Nanobody design against a HIT domain-containing protein

This site on a HIT domain-containing protein from Actinomycetota poses a mixed chemical problem. Hydrophobic side chains from a helix and strands lie beside polar loops, so a binder must cover the former while replacing the hydrogen bonds that the latter make with water.

Target sequence: MDCIFCKIAAGEIAAKTVAETAKTIAFWDISPQQPVHVLLVPKIHYENIAELSTGSPEHLVDLMQLGTKVAEELSTGSFRFTFNTGVEAGQSVFHVHGHITSTTPKA

Starting nanobody: EVQLVESGGGLVQPGRSLTLSCAASGFAVDKLLMGWYRQAPGKQRELVAAIMLESTFYADSVKGRFTISRDNAKNSIYLQMNSLRPEDTALYYCAALNFSLDPTYWGQGTQVTVSS

In silico complex, binder last:
């Protein structure tokens, strides 16, 4: 199945990249809901956070470490890190991704 | 309310061209990832082309033959399909992906049939 986040992670679709590791890419949401709104996407395809946590704990740890580092660099240290799981929770792309959001951007 | 309305499909002979249009309402086409997907009978829906910010993507099977474009004034995206082949026969969908909020939005689809 063609996956938009796999293509972004592979560099086939260019996003506004914030940071990147061997396992994770972080990029700005193109329709931000808060002053800080960054997506955290592992470079391995699992459909949701529950499957990622079981299937590749190493990618989960990397994703969380990069996400919190990005949040601390872009915000005053107050942020949410949210994963929507399943259609009823608002998930529309079935490649696990997390949202770093903050109303208090670093000055 | 978000709406996507595709048009421009039809029956054409191999080697000919078609242009698909997708008119969007309820959001600005330059603020989301916009894409064309297709679904042939008995197959899964596949991404054909996408446009996000200043970046475009094309599936290998259509690269060099198809061109996606965006017209912000008409709030529309287009798919120019040249050198059509029978394997391009499919129902073509316009899609808008909002990573943050709601599920992916889909049009109803427009049929493209390439046959002698």
């Amino acid at each position: 199945m063609d996956c938009i986040f796999c293509k972004i992670a592979a560099g086939e679709i260019a996003a506004k990249t914030v940071a990147e590791t061997a396992k994770t890419i972080a990029f700005w949401d193109i329709s931000p809901q808060q002053p800080v709104h960054v997506l955290l996407v592992p470079k391995i395809h699992y459909e949701n956070i529950a499957e990622l946590s079981t299937g590749s704990p190493e990618h989960l740890v990397d994703l969380m470490q990069l996400g919190t580092k990005v949040a601390e660099e872009l915000s005053t240290g107050s942020f949410r890190f949210t994963f929507n799981t399943g259609v009823e929770a608002g998930q529309s792309v079935f490649h696990v991704h997390g949202h770093i959001t903050s109303t208090t951007p670093k000055a | 309310e978000v709406q996507l309305v595709e048009s421009g499909g039809g029956l054409v002979q191999p080697g000919r061209s078609l242009t698909l249009s997708c008119a969007a309402s309820g959001f600005a086409v330059d603020k989301l990832l916009m894409g064309w997907y297709r679904q042939a009978p008995g197959k899964q829906r596949e991404l054909v082309a996408a446009i996000m910010l200043e970046s475009t993507f094309y599936a290998d099977s259509v690269k060099g033959r198809f061109t996606i474009s965006r017209d912000n004034a008409k709030n529309s995206i287009y798919l120019q399909m040249n050198s059509l082949r029978p394997e391009d026969t499919a129902l073509y969908y316009c899609a808008a992906l909002n990573f943050s909020l709601d599920p992916t939005y889909w049009g109803q689809g427009t049929q493209v049939t390439v046959s002698s």

All structures and effects on binding here are computational predictions, not measurements. Numbering runs sequentially along each chain and follows no antibody scheme.

At the start, the binder's CDR2 lies along target residues 12 to 16, its CDR3 reaches target Phe5, Phe27 and Leu39, and its Leu33, Leu47 and Leu97 gather around target Ile4. Each candidate is made from, and compared with, the working design, meaning the best so far.

1. E54D/F99M shortens Glu54 in CDR2, which has no steady target contact, and replaces Phe99 in CDR3, which rests against target Ile4, Phe5, Phe27 and Leu39. Carrying these edits, the binder is predicted to bind better, and it becomes the working design. Asp54 stays free, while Met99 meets target Phe27, Asp29, Ile30 and Leu39. Binder Leu47 leaves target Asp2 and Lys7. Flexible methionine may suit this patch, but neither edit is tested alone.

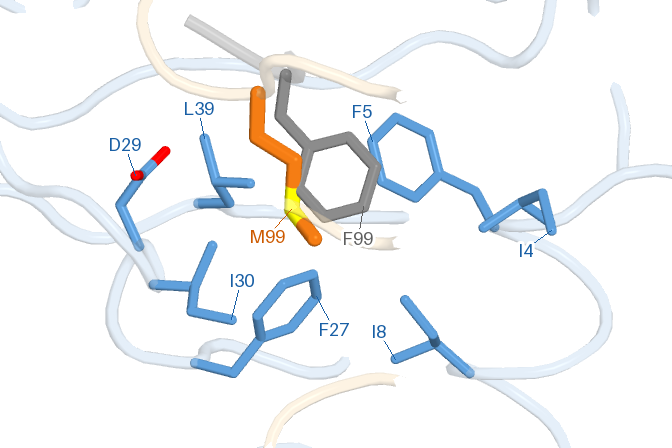
F99M near target Phe5, Phe27, Ile30 and Leu39, with the old side chain gray, the new one orange and target residues blue. Each close-up shows one of several predicted models, with close polar atoms joined by dashes; the description keeps to bonds found in a majority of the models.

2. K31R/T104Q changes Lys31 in CDR1, which grazes target Ile30, and Thr104 in CDR3, which has no steady partner. With these edits, the candidate is predicted to rank far below the working design as a binder. No reliable pose emerges, so contacts cannot explain the drop.

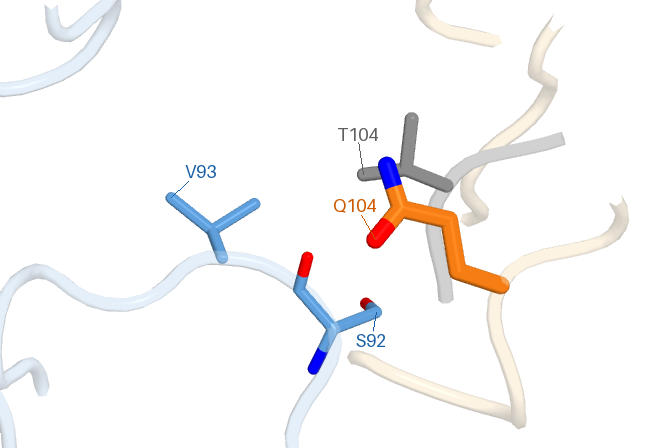
T104Q beside target Ser92 and Val93.

3. A28T/K31R pairs an edit at Ala28, a CDR1 residue without steady contact, with the same replacement of Lys31 beside target Ile30. The pair is expected to make a much looser binder than the working design. The complex is again uncertain. Arg31 is common to this candidate and the previous one, but its own effect is not isolated.

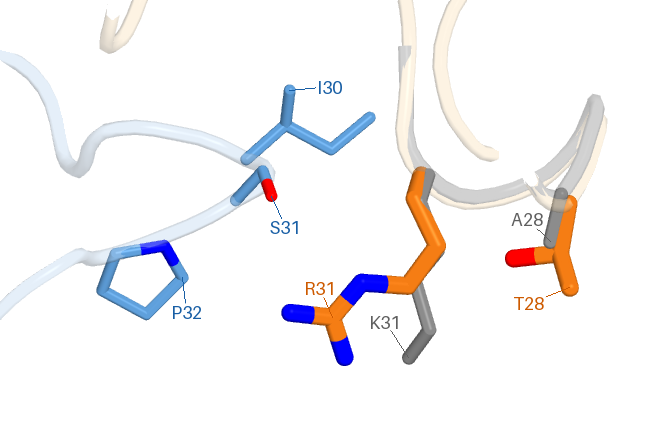
K31R and A28T with target Ile30, Ser31 and Pro32.

4. T56N/S100H alters Thr56 in CDR2, which lacks a steady contact, and Ser100 in CDR3, which brushes target Asp29 and His99. This candidate's computed binding is far weaker than that of the working design. It cannot be placed with confidence, so crowding by the histidine ring is only a guess.

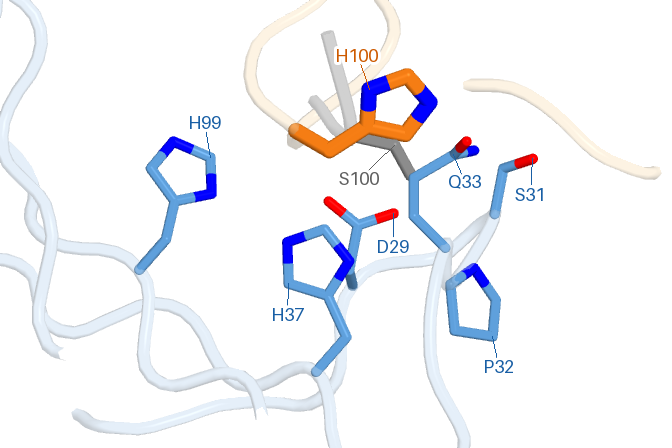
S100H among target Asp29, Gln33, His37 and His99.

5. A50W/T104H puts rings at Ala50 in CDR2 and Thr104 in CDR3, neither of which steadily touches the target. Carrying both, the binder is predicted to be severely impaired relative to the working design. No dependable binding mode is found. The added bulk might disturb the binder's own loops, though no contacts show this.

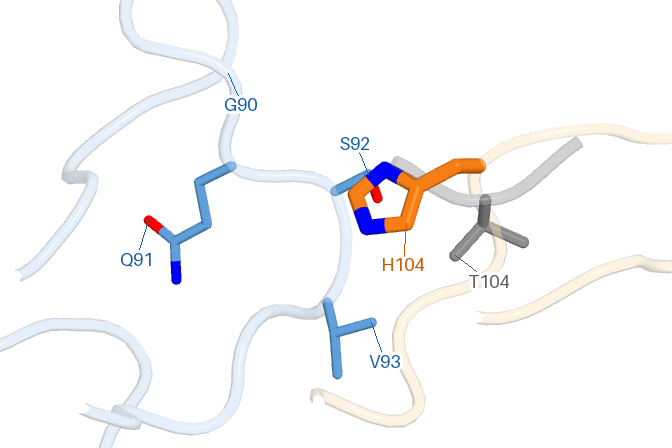
T104H, laid onto the earlier design's pose, near target Gly90, Gln91, Ser92 and Val93.

6. M52L/T104E replaces Met52 in CDR2, which lies against target Ile13 and Ile30, and puts an acid at the unengaged Thr104. The modelled candidate ranks far below the working design. Its placement is unresolved, and the effects of branching and charge cannot be separated.

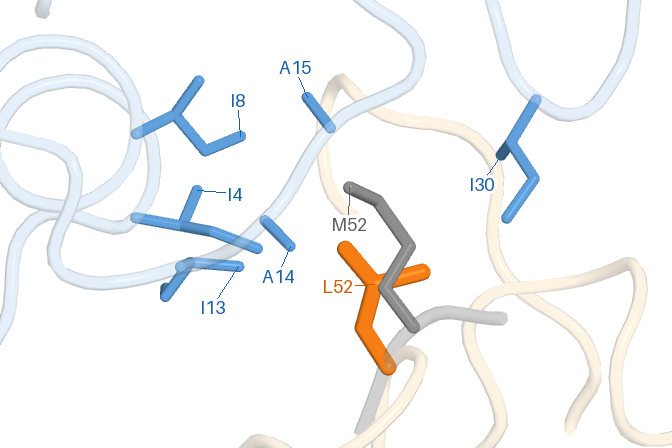
M52L among target Ile4, Ile8, Ile13 and Ile30.

7. K31S/M52L shortens Lys31, at the fringe of target Ile30, and again replaces Met52 between target Ile13 and Ile30. The edits are predicted to make a looser binder than the working design. Ser31 still grazes target Ile30, Leu52 only skims target Ile4, Ile13 and Ile30, and binder Phe57 leaves target Lys7. Leucine probably lacks methionine's reach into this hydrophobic cluster.

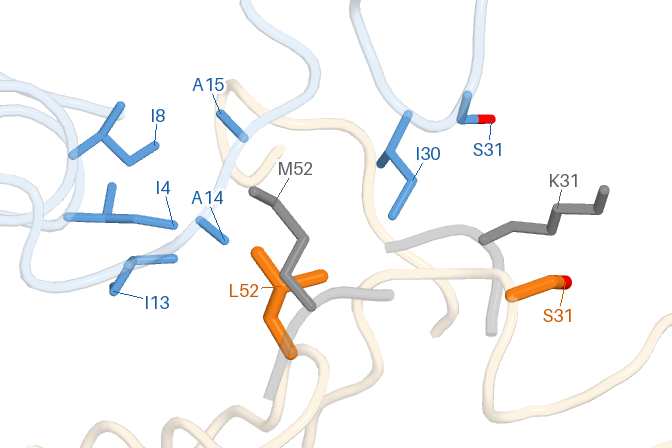
M52L and K31S with target Ile4, Ile13, Ile30 and Ser31.

8. P103K/T104Q changes the CDR3 neighbours Pro103 and Thr104, both without steady target contact. Predicted binding for this candidate is far stronger than that of the working design, which it replaces. Lys103 and Gln104 each hydrogen-bond through their backbone to target Ser92. Binder Ser100 gains a hydrogen bond to target Gln33, binder Leu101 settles against that same glutamine, and binder Leu47 returns to target Asp2. Removing proline frees a backbone NH and may let the loop lie closer, although the credit belongs to the pair.

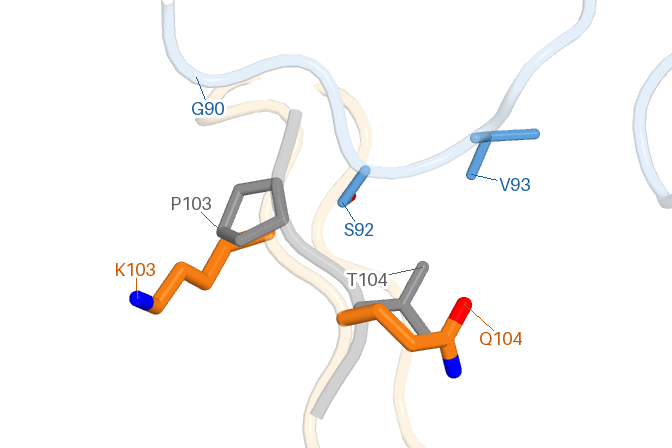
T104Q and P103K beside target Gly90, Ser92 and Val93.

9. F57S/D102S replaces Phe57 in CDR2, which covers target Lys7, Glu12 and Ile13, and Asp102 in CDR3, which hydrogen-bonds to target Asn84, Ser92 and His97. Carrying the two serines, the binder is computed to be greatly impaired against the working design. Ser57 keeps only target Ile13. Ser102 bonds to target Ser92, His97 and His99 but loses Asn84, along with packing against Gly90 and Gln91. Both serines are probably too small to do all that their predecessors do.

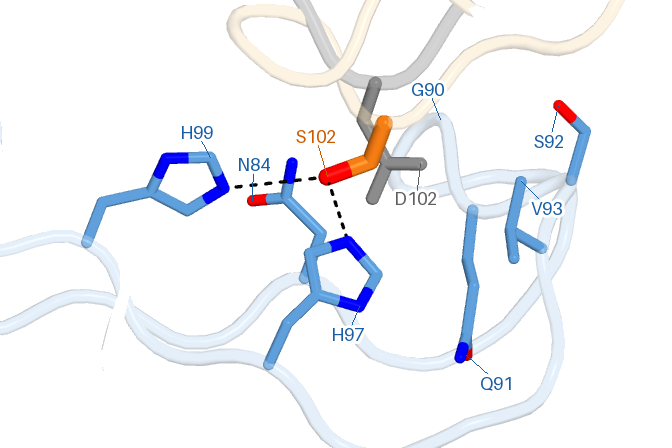
D102S among target Asn84, Ser92, His97 and His99.

10. M99G/D102Y removes the side chain of Met99, now seated on target Phe5, Phe27 and Leu39, and enlarges Asp102 between target Asn84, Ser92 and His97. With these edits, the binder is expected to rank far below the working design. There is no trustworthy pose to inspect, but vacating a hydrophobic patch and crowding a polar pocket are both plausible costs.

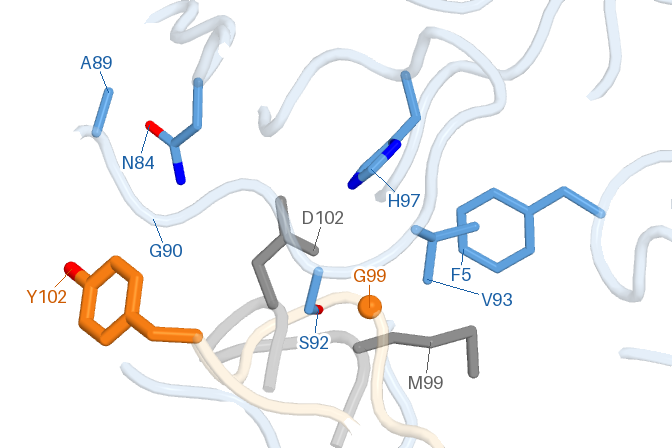
D102Y and M99G with target Phe5, Asn84, Ser92 and His97.

11. L33W/S55V changes Leu33 in CDR1, which touches target Ile4, and Ser55 in CDR2, which lies on target Ile13 and Ala14 and hydrogen-bonds to the latter's backbone. The pair gives a much looser predicted binder than the working design. Trp33 retains target Ile4 and Val55 retains target Ala14, without the hydrogen bond. Binder Met52 loses target Ile13, and binder Met99 loses target Phe27. The missing hydroxyl and displacement by the large indole may both contribute.

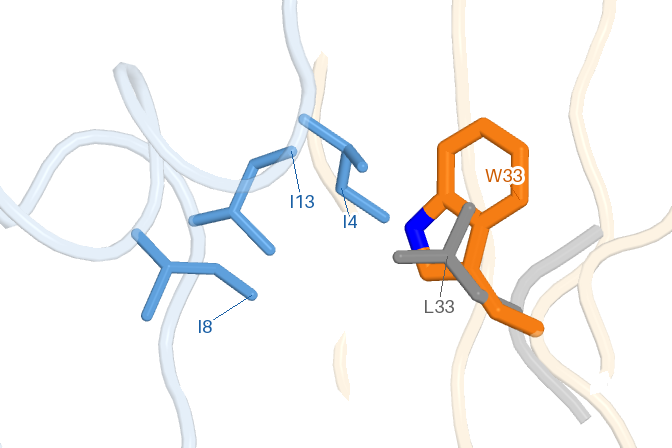
L33W beside target Ile4, Ile8 and Ile13.

12. L32D/M52W edits Leu32 in CDR1, which skims target Ile30 and Ser31, and Met52, now nestled among target Ile8, Ile13, Ala15 and Ile30. This candidate's modelled binding is far weaker than that of the working design. Asp32 has no steady contact, while Trp52 keeps methionine's partners and adds target Phe27. Binder Ser100 trades its hydrogen bond to target Gln33 for one to Asp29, and binder Leu101 leaves target Gln33. Extra packing in one place may come at the expense of CDR3's fit.

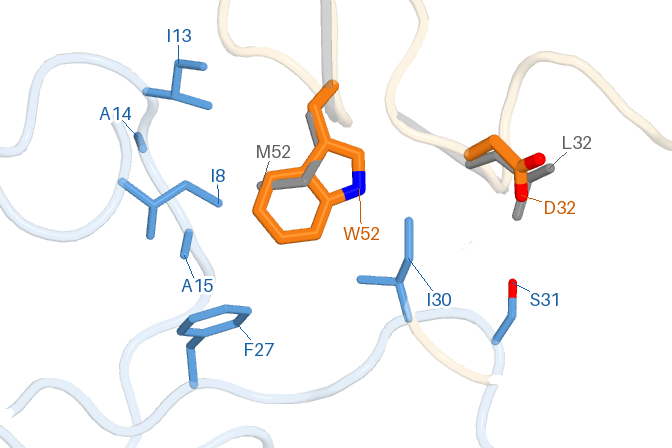
M52W and L32D with target Ile8, Ile13, Phe27 and Ile30.

13. M99G/D102P takes Met99 off target Phe5, Phe27 and Leu39 and replaces Asp102, the partner of target Asn84, Ser92 and His97. Carrying these edits, the binder is heavily impaired in predicted binding relative to the working design. Gly99 merely brushes target Ser92, Val93, His97 and His99, and Pro102 grazes target Val87 and Gly90. Binder Ser100 loses its bonds to target Asp29 and Gln33. The loop appears to slip without these two side chains.

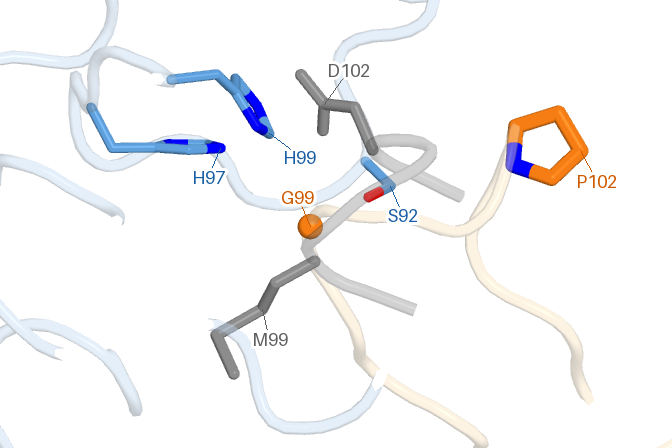
D102P and M99G near target Ser92, His97 and His99, with the old binder laid onto the new pose.

14. L33H/L97A replaces Leu33 and Leu97, which both contact target Ile4, with Leu97 also reaching target Val93. The candidate is predicted to rank far below the working design. No pose is convincing, so the loss of hydrophobic cover over target Ile4 remains an inference.

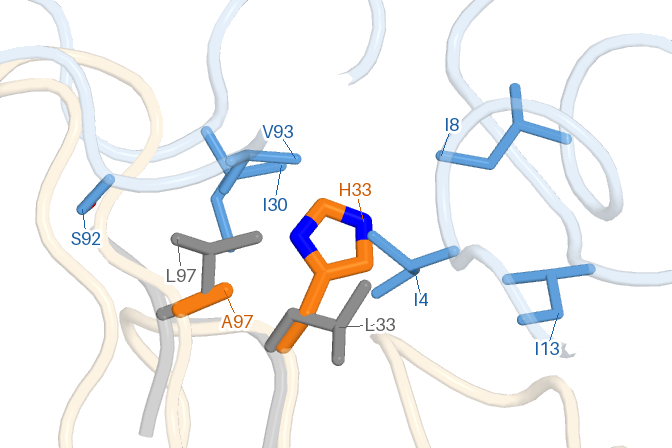
L33H and L97A with target Ile4, Ile8, Ile13 and Val93.

15. M99L/S100Y changes Met99, on target Phe5, Phe27 and Leu39, and Ser100, which hydrogen-bonds with target Asp29, Ser31 and Gln33. The edits are expected to make the binder much looser than the working design. Leu99 exchanges target Phe27 for Ile30, and Tyr100 lies against target Gln33, Gln34 and His37 without serine's hydrogen bonds. A ring probably cannot fit where the small hydroxyl side chain sits.

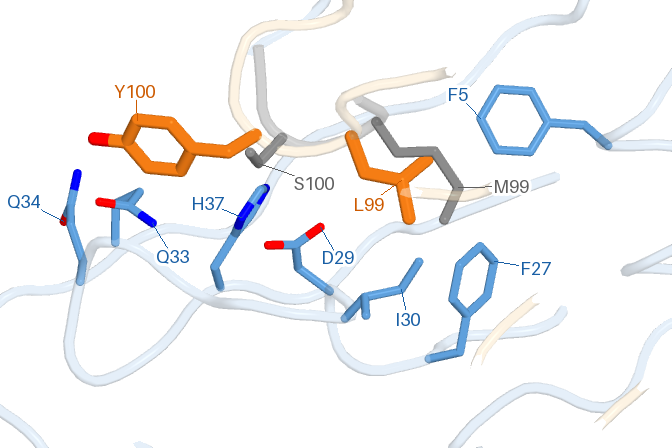
M99L and S100Y among target Phe5, Phe27, Gln33 and His37.

16. L97I/D102G alters Leu97, which bridges target Ile4 and Val93, and removes the Asp102 carboxylate from target Asn84, Ser92 and His97. Computed binding for this candidate is far weaker than that of the working design. Ile97 keeps only target Ile4, and Gly102 makes backbone bonds to target Ser92 and Val93. These apparently do not make up for the lost side-chain contacts.

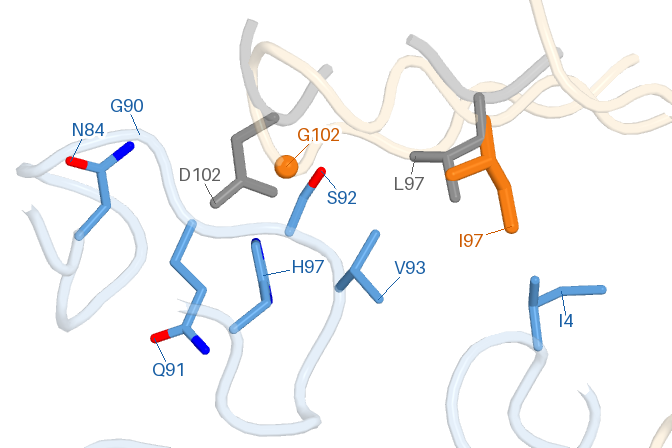
D102G and L97I with target Ile4, Asn84, Ser92, Val93 and His97.

17. L32I/L33M changes Leu32, lightly touching target Ile30 and Ser31, and Leu33, resting on target Ile4. Carrying both edits, the binder is predicted to be impaired relative to the working design. Ile32 grazes target Ile30, and Met33 reaches target Ile13 as well as Ile4. The contacts do not readily explain the decline.

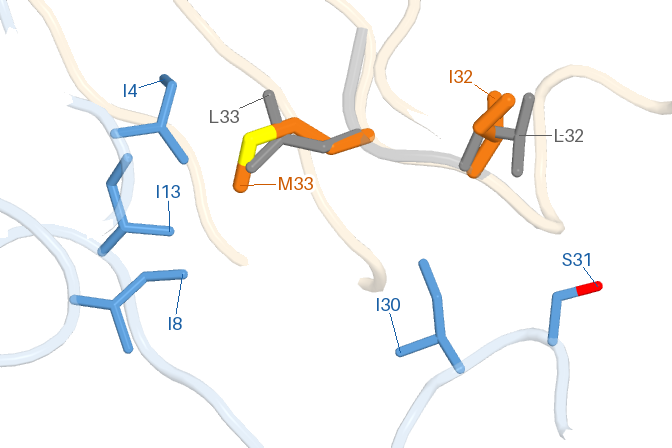
L33M and L32I near target Ile4, Ile13, Ile30 and Ser31.

18. K31R/F57D replaces Lys31, which brushes target Ile30 and Ser31, and Phe57, which spans target Lys7, Glu12 and Ile13. With these edits, the binder is predicted to rank alongside the working design, and they are not carried forward. Arg31 hydrogen-bonds to the backbone of target Ile30. Asp57 still touches target Glu12 and Ile13 and forms a salt bridge with Lys7, but sits near the like charge of Glu12. Gains and costs may cancel.

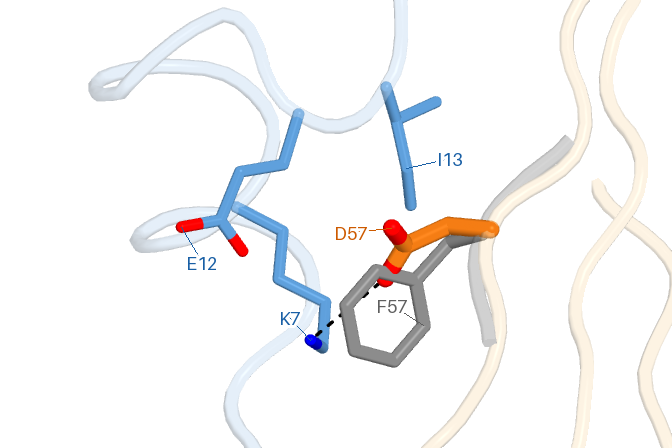
F57D beside target Lys7, Glu12 and Ile13.

19. S55L/L101Y changes Ser55, bonded to the backbone of target Ala14, and Leu101, which leans on target Gln33. The pair makes the modelled binder much looser than the working design. Leu55 touches target Ala14 without a hydrogen bond. Tyr101 bonds to target Gln33, but binder Ser100 loses its own bond there, binder Asp102 loses target Asn84, and binder Met52 loses target Ile13. The new bond seems a poor exchange for these.

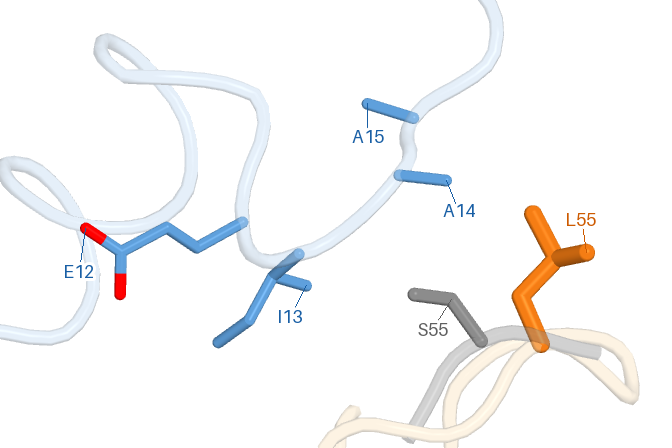
S55L beside target Glu12, Ile13, Ala14 and Ala15.

The best design is candidate 8, which carries E54D/F99M/P103K/T104Q and is predicted, with a confident interface, to bind far better than the start.

Final sequence: EVQLVESGGGLVQPGRSLTLSCAASGFAVDKLLMGWYRQAPGKQRELVAAIMLDSTFYADSVKGRFTISRDNAKNSIYLQMNSLRPEDTALYYCAALNMSLDKQYWGQGTQVTVSS

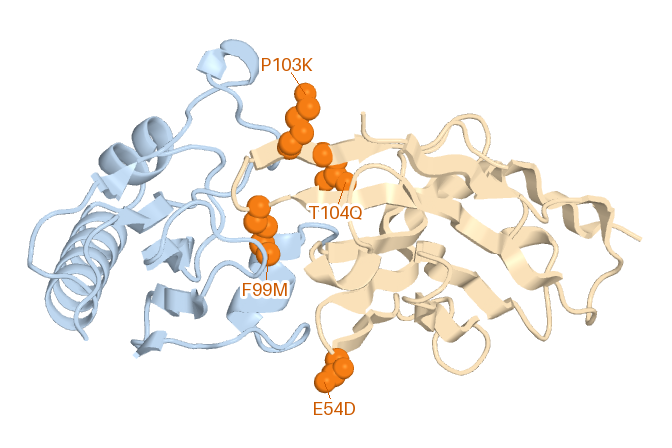
The whole final complex, with the target pale blue, the binder pale orange and side chains that differ from the start as orange spheres.

Against this target, the predictions favor a CDR3 that combines hydrophobic packing with close hydrogen bonding. Flexible Met99 covers target Phe5, Phe27 and Leu39. Small, polar Ser100 and its neighbour Leu101 hold target Gln33, and Asp102 engages target Asn84, Ser92 and His97. Lys103 and Gln104 meet target Ser92 through their backbone, so loop shape may matter more there than side-chain chemistry.

Elsewhere they favor leucines at binder positions 33 and 97 over target Ile4, an unbranched methionine at 52 between target Ile13 and Ile30, and a small hydroxyl at 55 for the backbone of target Ala14. Binder position 57 can meet target Lys7 with phenylalanine or, at least alongside Arg31, with aspartate. The predictions disfavor stripping the side chains at 99 and 102, putting large rings at 33, 52 or 100, and making 55 hydrophobic. Because all edits come in pairs, these preferences for single positions remain inferences.